Designing a nanobody against a STAS domain-containing protein

How does a binder grip a surface where charged side chains sit beside oily ones? Charges give up water reluctantly, while hydrocarbon gains from being covered. That is the problem posed by this STAS domain-containing protein from Planctomycetia.

Target: MSRIVVYLEQQAQRADVVFRLHKVTQKSLEELRTSLATNAPVIELDLFNSDYDFNAGLLRKVMATLGELSIDSRIYELPEGETIDTCTFLDKCQISTEVLANILNEADAEFDRQQGE

Starting nanobody: QVQLVESGGGSVQAGGSLRLSCAASGSTSSIDAMAWFRQAPGKGREGVAVIFSNGLTLDAVKGRFTISQDNAKNTLYLQMNSLKPEDTAMYYCAASPKRRGLAFAYRPRYYDYWGQGTQVTVSS

In silico complex, binder last:
Amino acid sequence: MSRIVVYLEQQAQRADVVFRLHKVTQKSLEELRTSLATNAPVIELDLFNSDYDFNAGLLRKVMATLGELSIDSRIYELPEGETIDTCTFLDKCQISTEVLANILNEADAEFDRQQGE
Amino acid sequence: QVQLVESGGGSVQAGGSLRLSCAASGSTSSIDAMAWFRQAPGKGREGVAVIFSNGLTLDAVKGRFTISQDNAKNTLYLQMNSLKPEDTAMYYCAASPKRRGLAFAYRPRYYDYWGQGTQVTVSS
């Protein structure tokens, strides 16, 4: 299933960004500061599992927060069986925020169709 | 508007190879994903391989089939090696103008444009 990984650009180390992400992600301030300082992902999840509603909601909230703060992100959608550590074609997996939104909207619509409309 | 025309189908003995082609015309610069699907008698359409505009490929037939694209000629290819009788099917080229989730890439409803298909028959 698709794995979503989100990195922030270096300018995101601002205190207001860290605080807002703390409220949205439930990650501690220390964890977020460390992730940003070491260029580790702020989000890494398998999108399509039993927690889809939580996963999609988290991604939507984070993307909205970054948009309000004008923070650039680097987003990957990895194919089944790949992780950041194993993928040898990572540059081909990068998607825009608009593409991520489309993926989430289409996933919601697909679940509605499977329920018979 | 995009038109897709498949060619290269035919009859071949098991173990043989075929190369399918799909010529795309029209508003081809708007396409983000192209795919090969197949349909055996009495079965639904099944995804075989997908290629995205950024070069990412997905392959459902364990290294026997290879999808590729020649953007200069707006042509999609499927190289089919080590063919088996169970590969017998009508093969369809499909295209979508949107990048869609990888988990949905093999679903026919994701694709807006379709060719008429080309028959592949593999005899034992």

Numbering runs sequentially along each chain, without an antibody scheme. All structures and binding effects here are computed predictions, not laboratory measurements. The nanobody starts out touching the target through its CDR2 and CDR3 loops, and each candidate alters the best design so far.

We begin with R107T in CDR3, where Arg107 forms a salt bridge with the target's Glu110. Does this candidate retain less predicted affinity? No, about the same, so we keep the starting design. Thr107 makes no lasting contact, which suggests that the bridge contributes little.

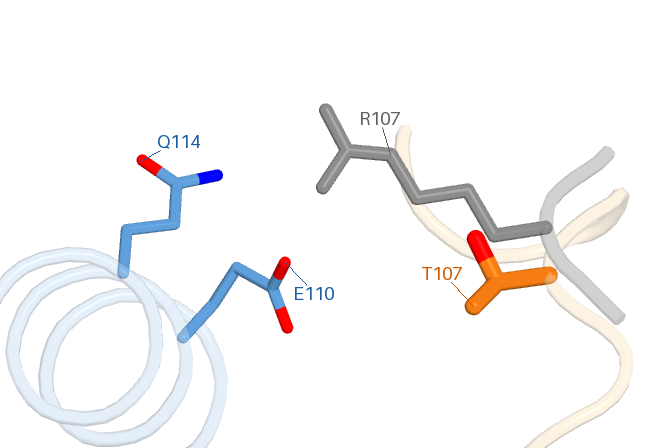
R107T beside the target's Glu110 and Gln114, with the old side chain gray, the new one orange and target residues blue. Throughout, dashed lines are the polar contacts of just the one model drawn; the description keeps to bonds found in a majority of the models.

Next come L102P, R107P and R109E in CDR3. Leu102 lies against the target's Glu77 and Pro79, its backbone hydrogen-bonding to Glu77; Arg107 pairs with target Glu110, and Arg109 rests on target Arg113. Is this an improvement? No, it is a large predicted step backward, with no reliable binding pose. Proline lacks a backbone NH and restricts loop shape, a plausible cause, though the swaps cannot be separated.

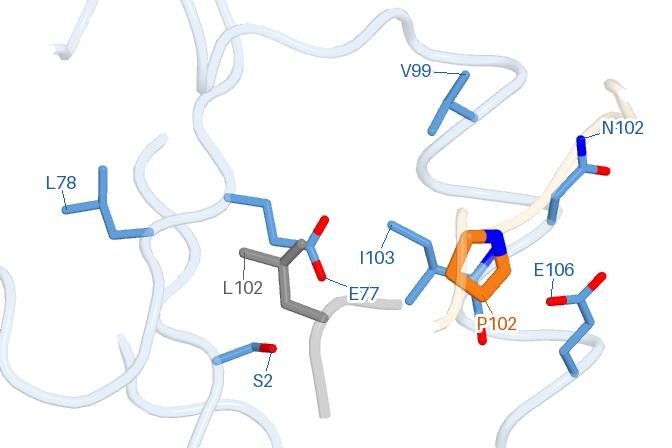
L102P laid onto the earlier design's pose, near the target's Ser2, Glu77 and Leu78.

Now take N54D and L56Y in CDR2, with R100Q in CDR3. Asn54 hydrogen-bonds to the backbone of target Lys92, Leu56 touches target Phe89, and Arg100 pairs with target Glu106. What is the verdict? Strongly detrimental in the prediction, which cannot place the nanobody convincingly. Losing a positive charge and adding a negative one may suit this glutamate-rich site poorly.

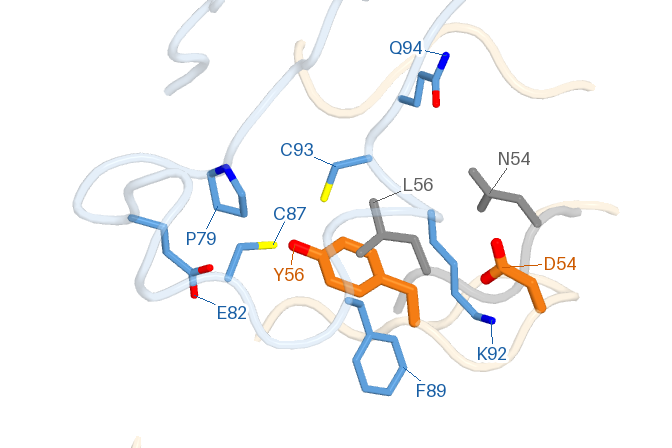
L56Y and N54D near the target's Phe89 and Lys92.

Consider G101A in CDR3, where Gly101 only grazes the target's Glu77, Ile103 and Glu106. What happens to binding? It is predicted to be greatly enhanced, and we carry the swap forward. Ala101 rests on target Phe48, while the binder's Lys98 gains a salt bridge to Glu106 and its Arg99 reaches Ile103. Binder Phe104's contact and Arg107's bridge with Glu110 are lost. The methyl group probably fills an oily gap and steadies the loop.

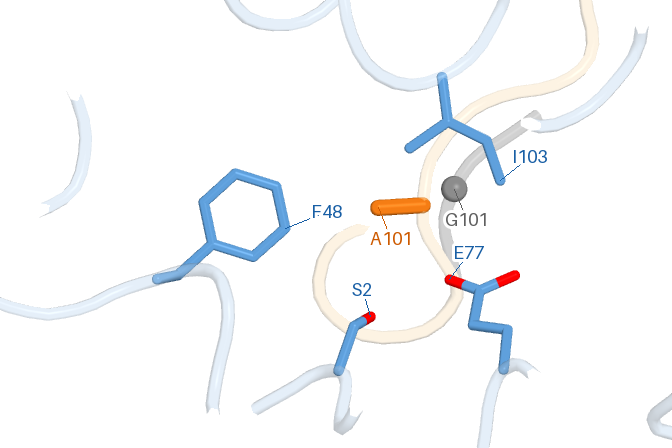
G101A among the target's Phe48, Glu77 and Ile103.

Three CDR3 swaps follow: K98R, F104Y and Y110F. Lys98 pairs with target Glu106, Phe104 touches target Phe48 and Ala107, and Tyr110 hydrogen-bonds to target Glu110. Does this candidate retain less predicted affinity? No, it holds more, and becomes the best design so far. Arg98 only brushes Glu106, Tyr104 stays on Phe48, and Phe110 lies against Glu106 and Glu110. The binder's Ala101 takes over from Arg99 on target Ile103, and Arg107 regains its bridge. Better packing may be responsible, but no single swap can claim the credit.

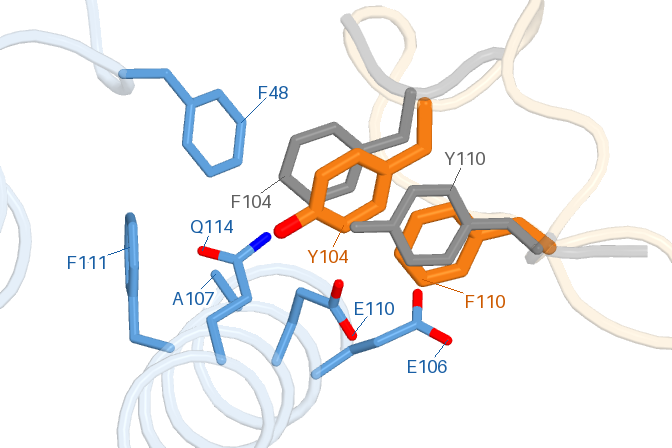
F104Y and Y110F near the target's Phe48, Glu106 and Glu110.

What about L102P, R109E and F110Y? Leu102's backbone now bonds to the target's Ser2 and Glu77, Arg109 pairs with target Glu110 close to Arg113, and Phe110 covers target Glu106 and Glu110. Is this an improvement? No, predicted binding falls sharply and no dependable pose emerges. Tyr110 was tolerated earlier, so suspicion falls on the proline or the reversed charge.

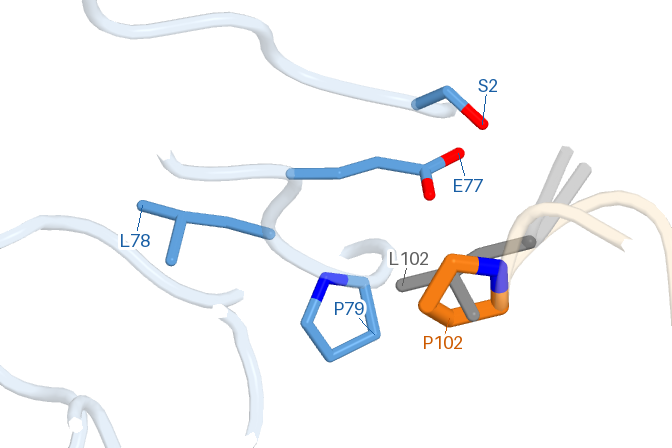
L102P overlaid on the earlier design's pose, beside the target's Ser2, Glu77 and Pro79.

The next candidate combines D32E in CDR1 with A103Y in CDR3. Asp32 has no stable target contact; Ala103 touches the target's Met1 and Phe48, and its backbone bonds to Ser2. The verdict? Predicted to be beneficial, so both swaps stay. Glu32 remains off the target, while Tyr103 keeps the Ser2 bond and the Phe48 contact. Binder Tyr104 gains contact with Ala107, and Leu102 loses one with Leu78. A ring beside Phe48 is the likelier cause, though it is not tested alone.

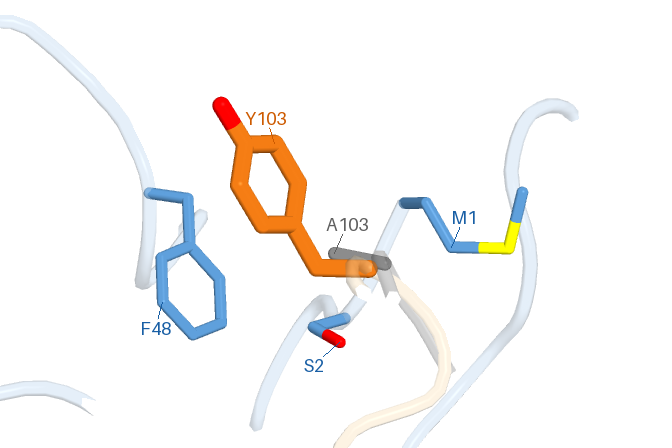
A103Y with the target's Met1, Ser2 and Phe48.

Now try F110V, replacing the ring that leans on target Glu110. What is the consequence? Predicted binding is reduced, and we keep the ring. Val110 makes no steady contact, presumably being too short to reach.

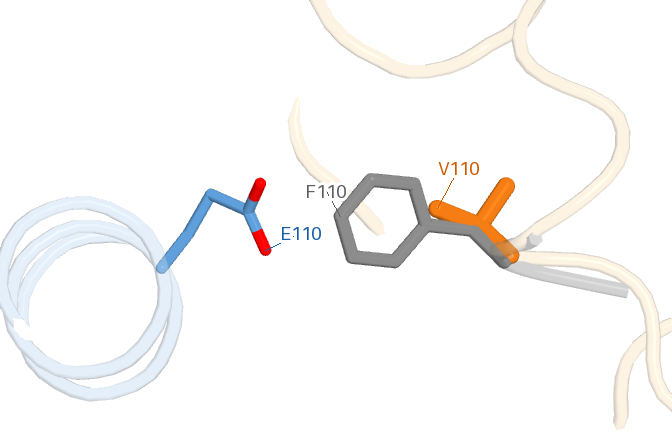
F110V opposite the target's Glu110.

Take R99Q, A101N and L102N together. Arg99 pairs with target Glu77, Ala101 sits on target Phe48 and Ile103, and Leu102 touches target Met1, Glu77 and Pro79. Does this candidate retain less predicted affinity? Yes, far less, and its pose is uncertain. Amides replace a charge and two oily side chains, so lost ion pairing and poorer packing could both contribute.

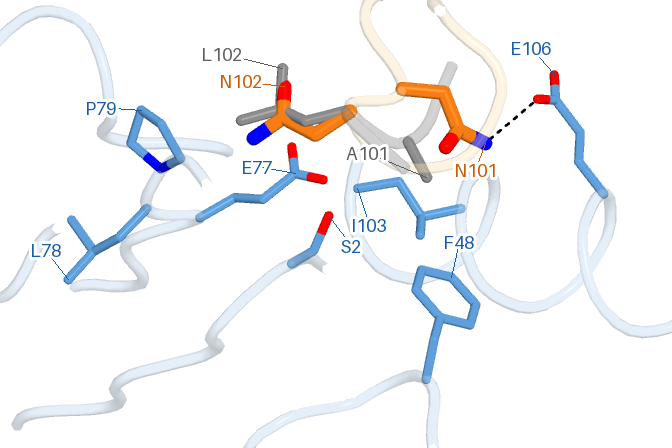
L102N and A101N near the target's Phe48, Glu77, Pro79 and Ile103.

Next are R98L, L102T and Y106W. Arg98 now forms a salt bridge with target Glu106, Leu102 has the contacts just described, and Tyr106 touches target Met1. Is this an improvement? No, it is a predicted step backward. Thr102 hydrogen-bonds to Ser2 and Glu77 and still touches Pro79, but Leu98 hardly meets Glu106, and neither Thr102 nor Trp106 holds Met1. Those losses may outweigh what threonine offers.

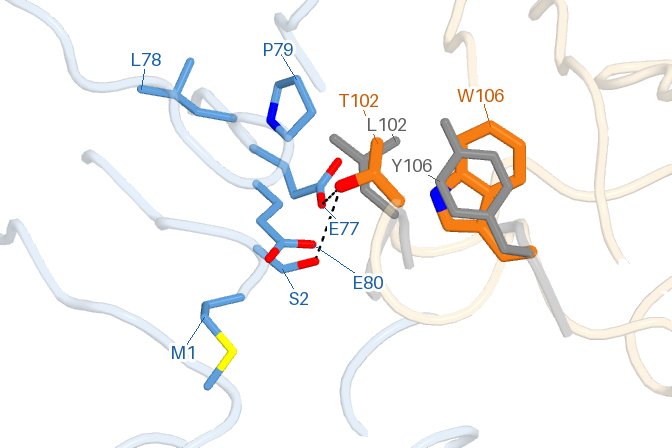
L102T and Y106W near the target's Met1, Ser2, Glu77 and Pro79.

Consider Y104L, where Tyr104 spans the target's Phe48, Ala107 and Glu110. What is the verdict? Strongly detrimental to predicted binding. Leu104 merely skims Glu106 and Glu110; the binder's Leu102 also loses its Ser2 bond, and Phe110 its Glu110 contact. A broad ring here seems to support neighbouring contacts as well as its own.

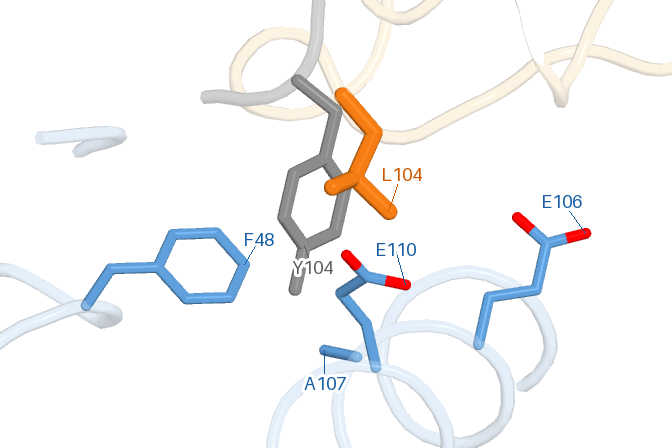
Y104L among the target's Phe48, Ala107 and Glu110.

Now come R99H, Y104W and F110L, replacing the arginine paired with target Glu77, the tyrosine on target Phe48, and the phenylalanine on target Glu110. What happens to binding? It is predicted to weaken. His99 hydrogen-bonds to Glu77 and touches Val99, Trp104 covers Phe48, Glu110 and Phe111, and Leu110 scarcely reaches Glu110. Since tryptophan still packs, the cost may lie in the lost salt bridge or the missing ring at binder position 110.

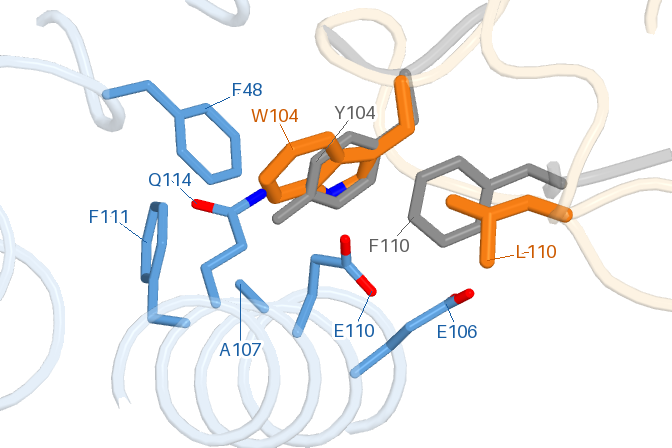
Y104W and F110L near the target's Phe48, Glu110 and Phe111.

Try R109Q with F110N. Arg109 pairs with target Glu110 while lying against the like-charged Arg113, and Phe110 also touches Glu110. Does this candidate retain less predicted affinity? Yes, it does. Neither amide keeps a steady contact, so any relief from repulsion apparently fails to repay the lost bridge and packing.

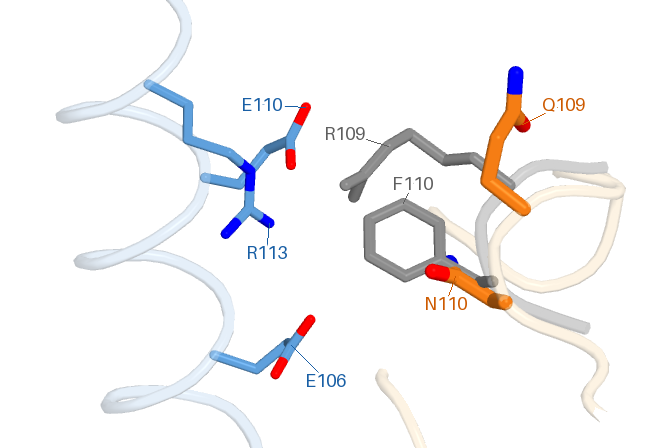
R109Q and F110N facing the target's Glu106, Glu110 and Arg113.

Then there is L102D alone. Leu102 touches the target's Met1, Glu77 and Pro79, with backbone bonds to Ser2 and Glu77. Is this an improvement? No, it is a large predicted setback, leaving no trustworthy pose. Aspartate probably gives up oily packing while setting a negative charge against Glu77.

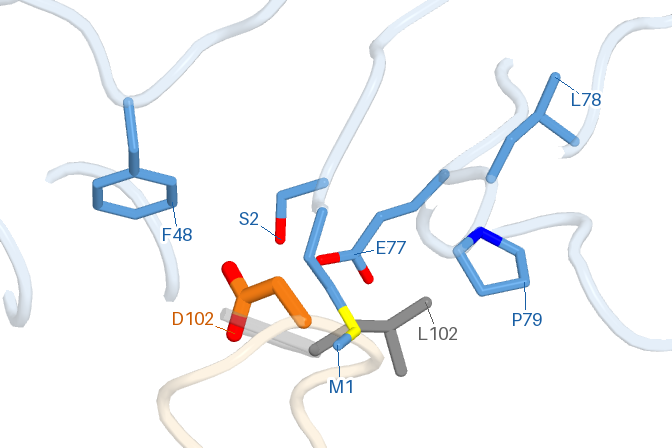
L102D laid onto the earlier design's pose, near the target's Met1, Glu77 and Pro79.

Take L58E in CDR2, where Leu58 rests on target Pro79. The verdict? Detrimental, as modelled, although the binder's Arg109 gains packing against Glu110. Glu58 only grazes the target's Pro79 and Glu80, suggesting that a carboxylate is a poor partner for a proline ring beside another acid.

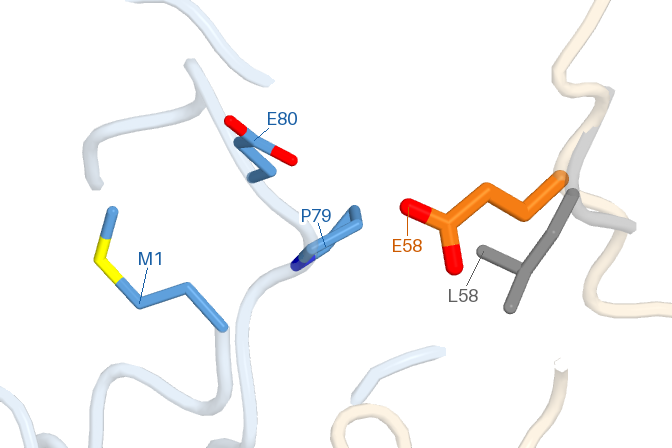
L58E beside the target's Pro79 and Glu80.

The best design overall therefore carries D32E, K98R, G101A, A103Y, F104Y and Y110F. It has a confidently modelled interface and is predicted to bind far better than the start.

Final nanobody: QVQLVESGGGSVQAGGSLRLSCAASGSTSSIEAMAWFRQAPGKGREGVAVIFSNGLTLDAVKGRFTISQDNAKNTLYLQMNSLKPEDTAMYYCAASPRRRALYYAYRPRFYDYWGQGTQVTVSS

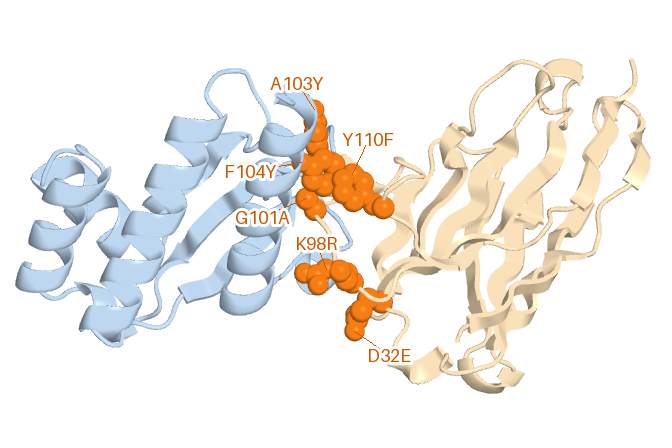
The whole final complex, with the target pale blue, the binder pale orange and the changed side chains as orange spheres.

So what does this target want? The predictions favor a CDR3 that covers the target's Phe48 and its surroundings, with alanine at binder position 101, leucine at 102 and aromatic rings at 104 and probably 103. The backbone at 102 and 103 should stay able to bond with target Ser2 and Glu77. Phenylalanine at binder position 110 and leucine at 58 add packing on target Glu110 and Pro79.

Around this core, the favored design sets arginines at 98, 99, 100 and 109 against the target's Glu77, Glu106 and Glu110, though only grouped swaps test them; binder Arg107 appears dispensable. The predictions argue against acids at binder positions 58 and 102, against smaller, non-aromatic side chains at 104 and 110, and, less certainly, against proline at 102.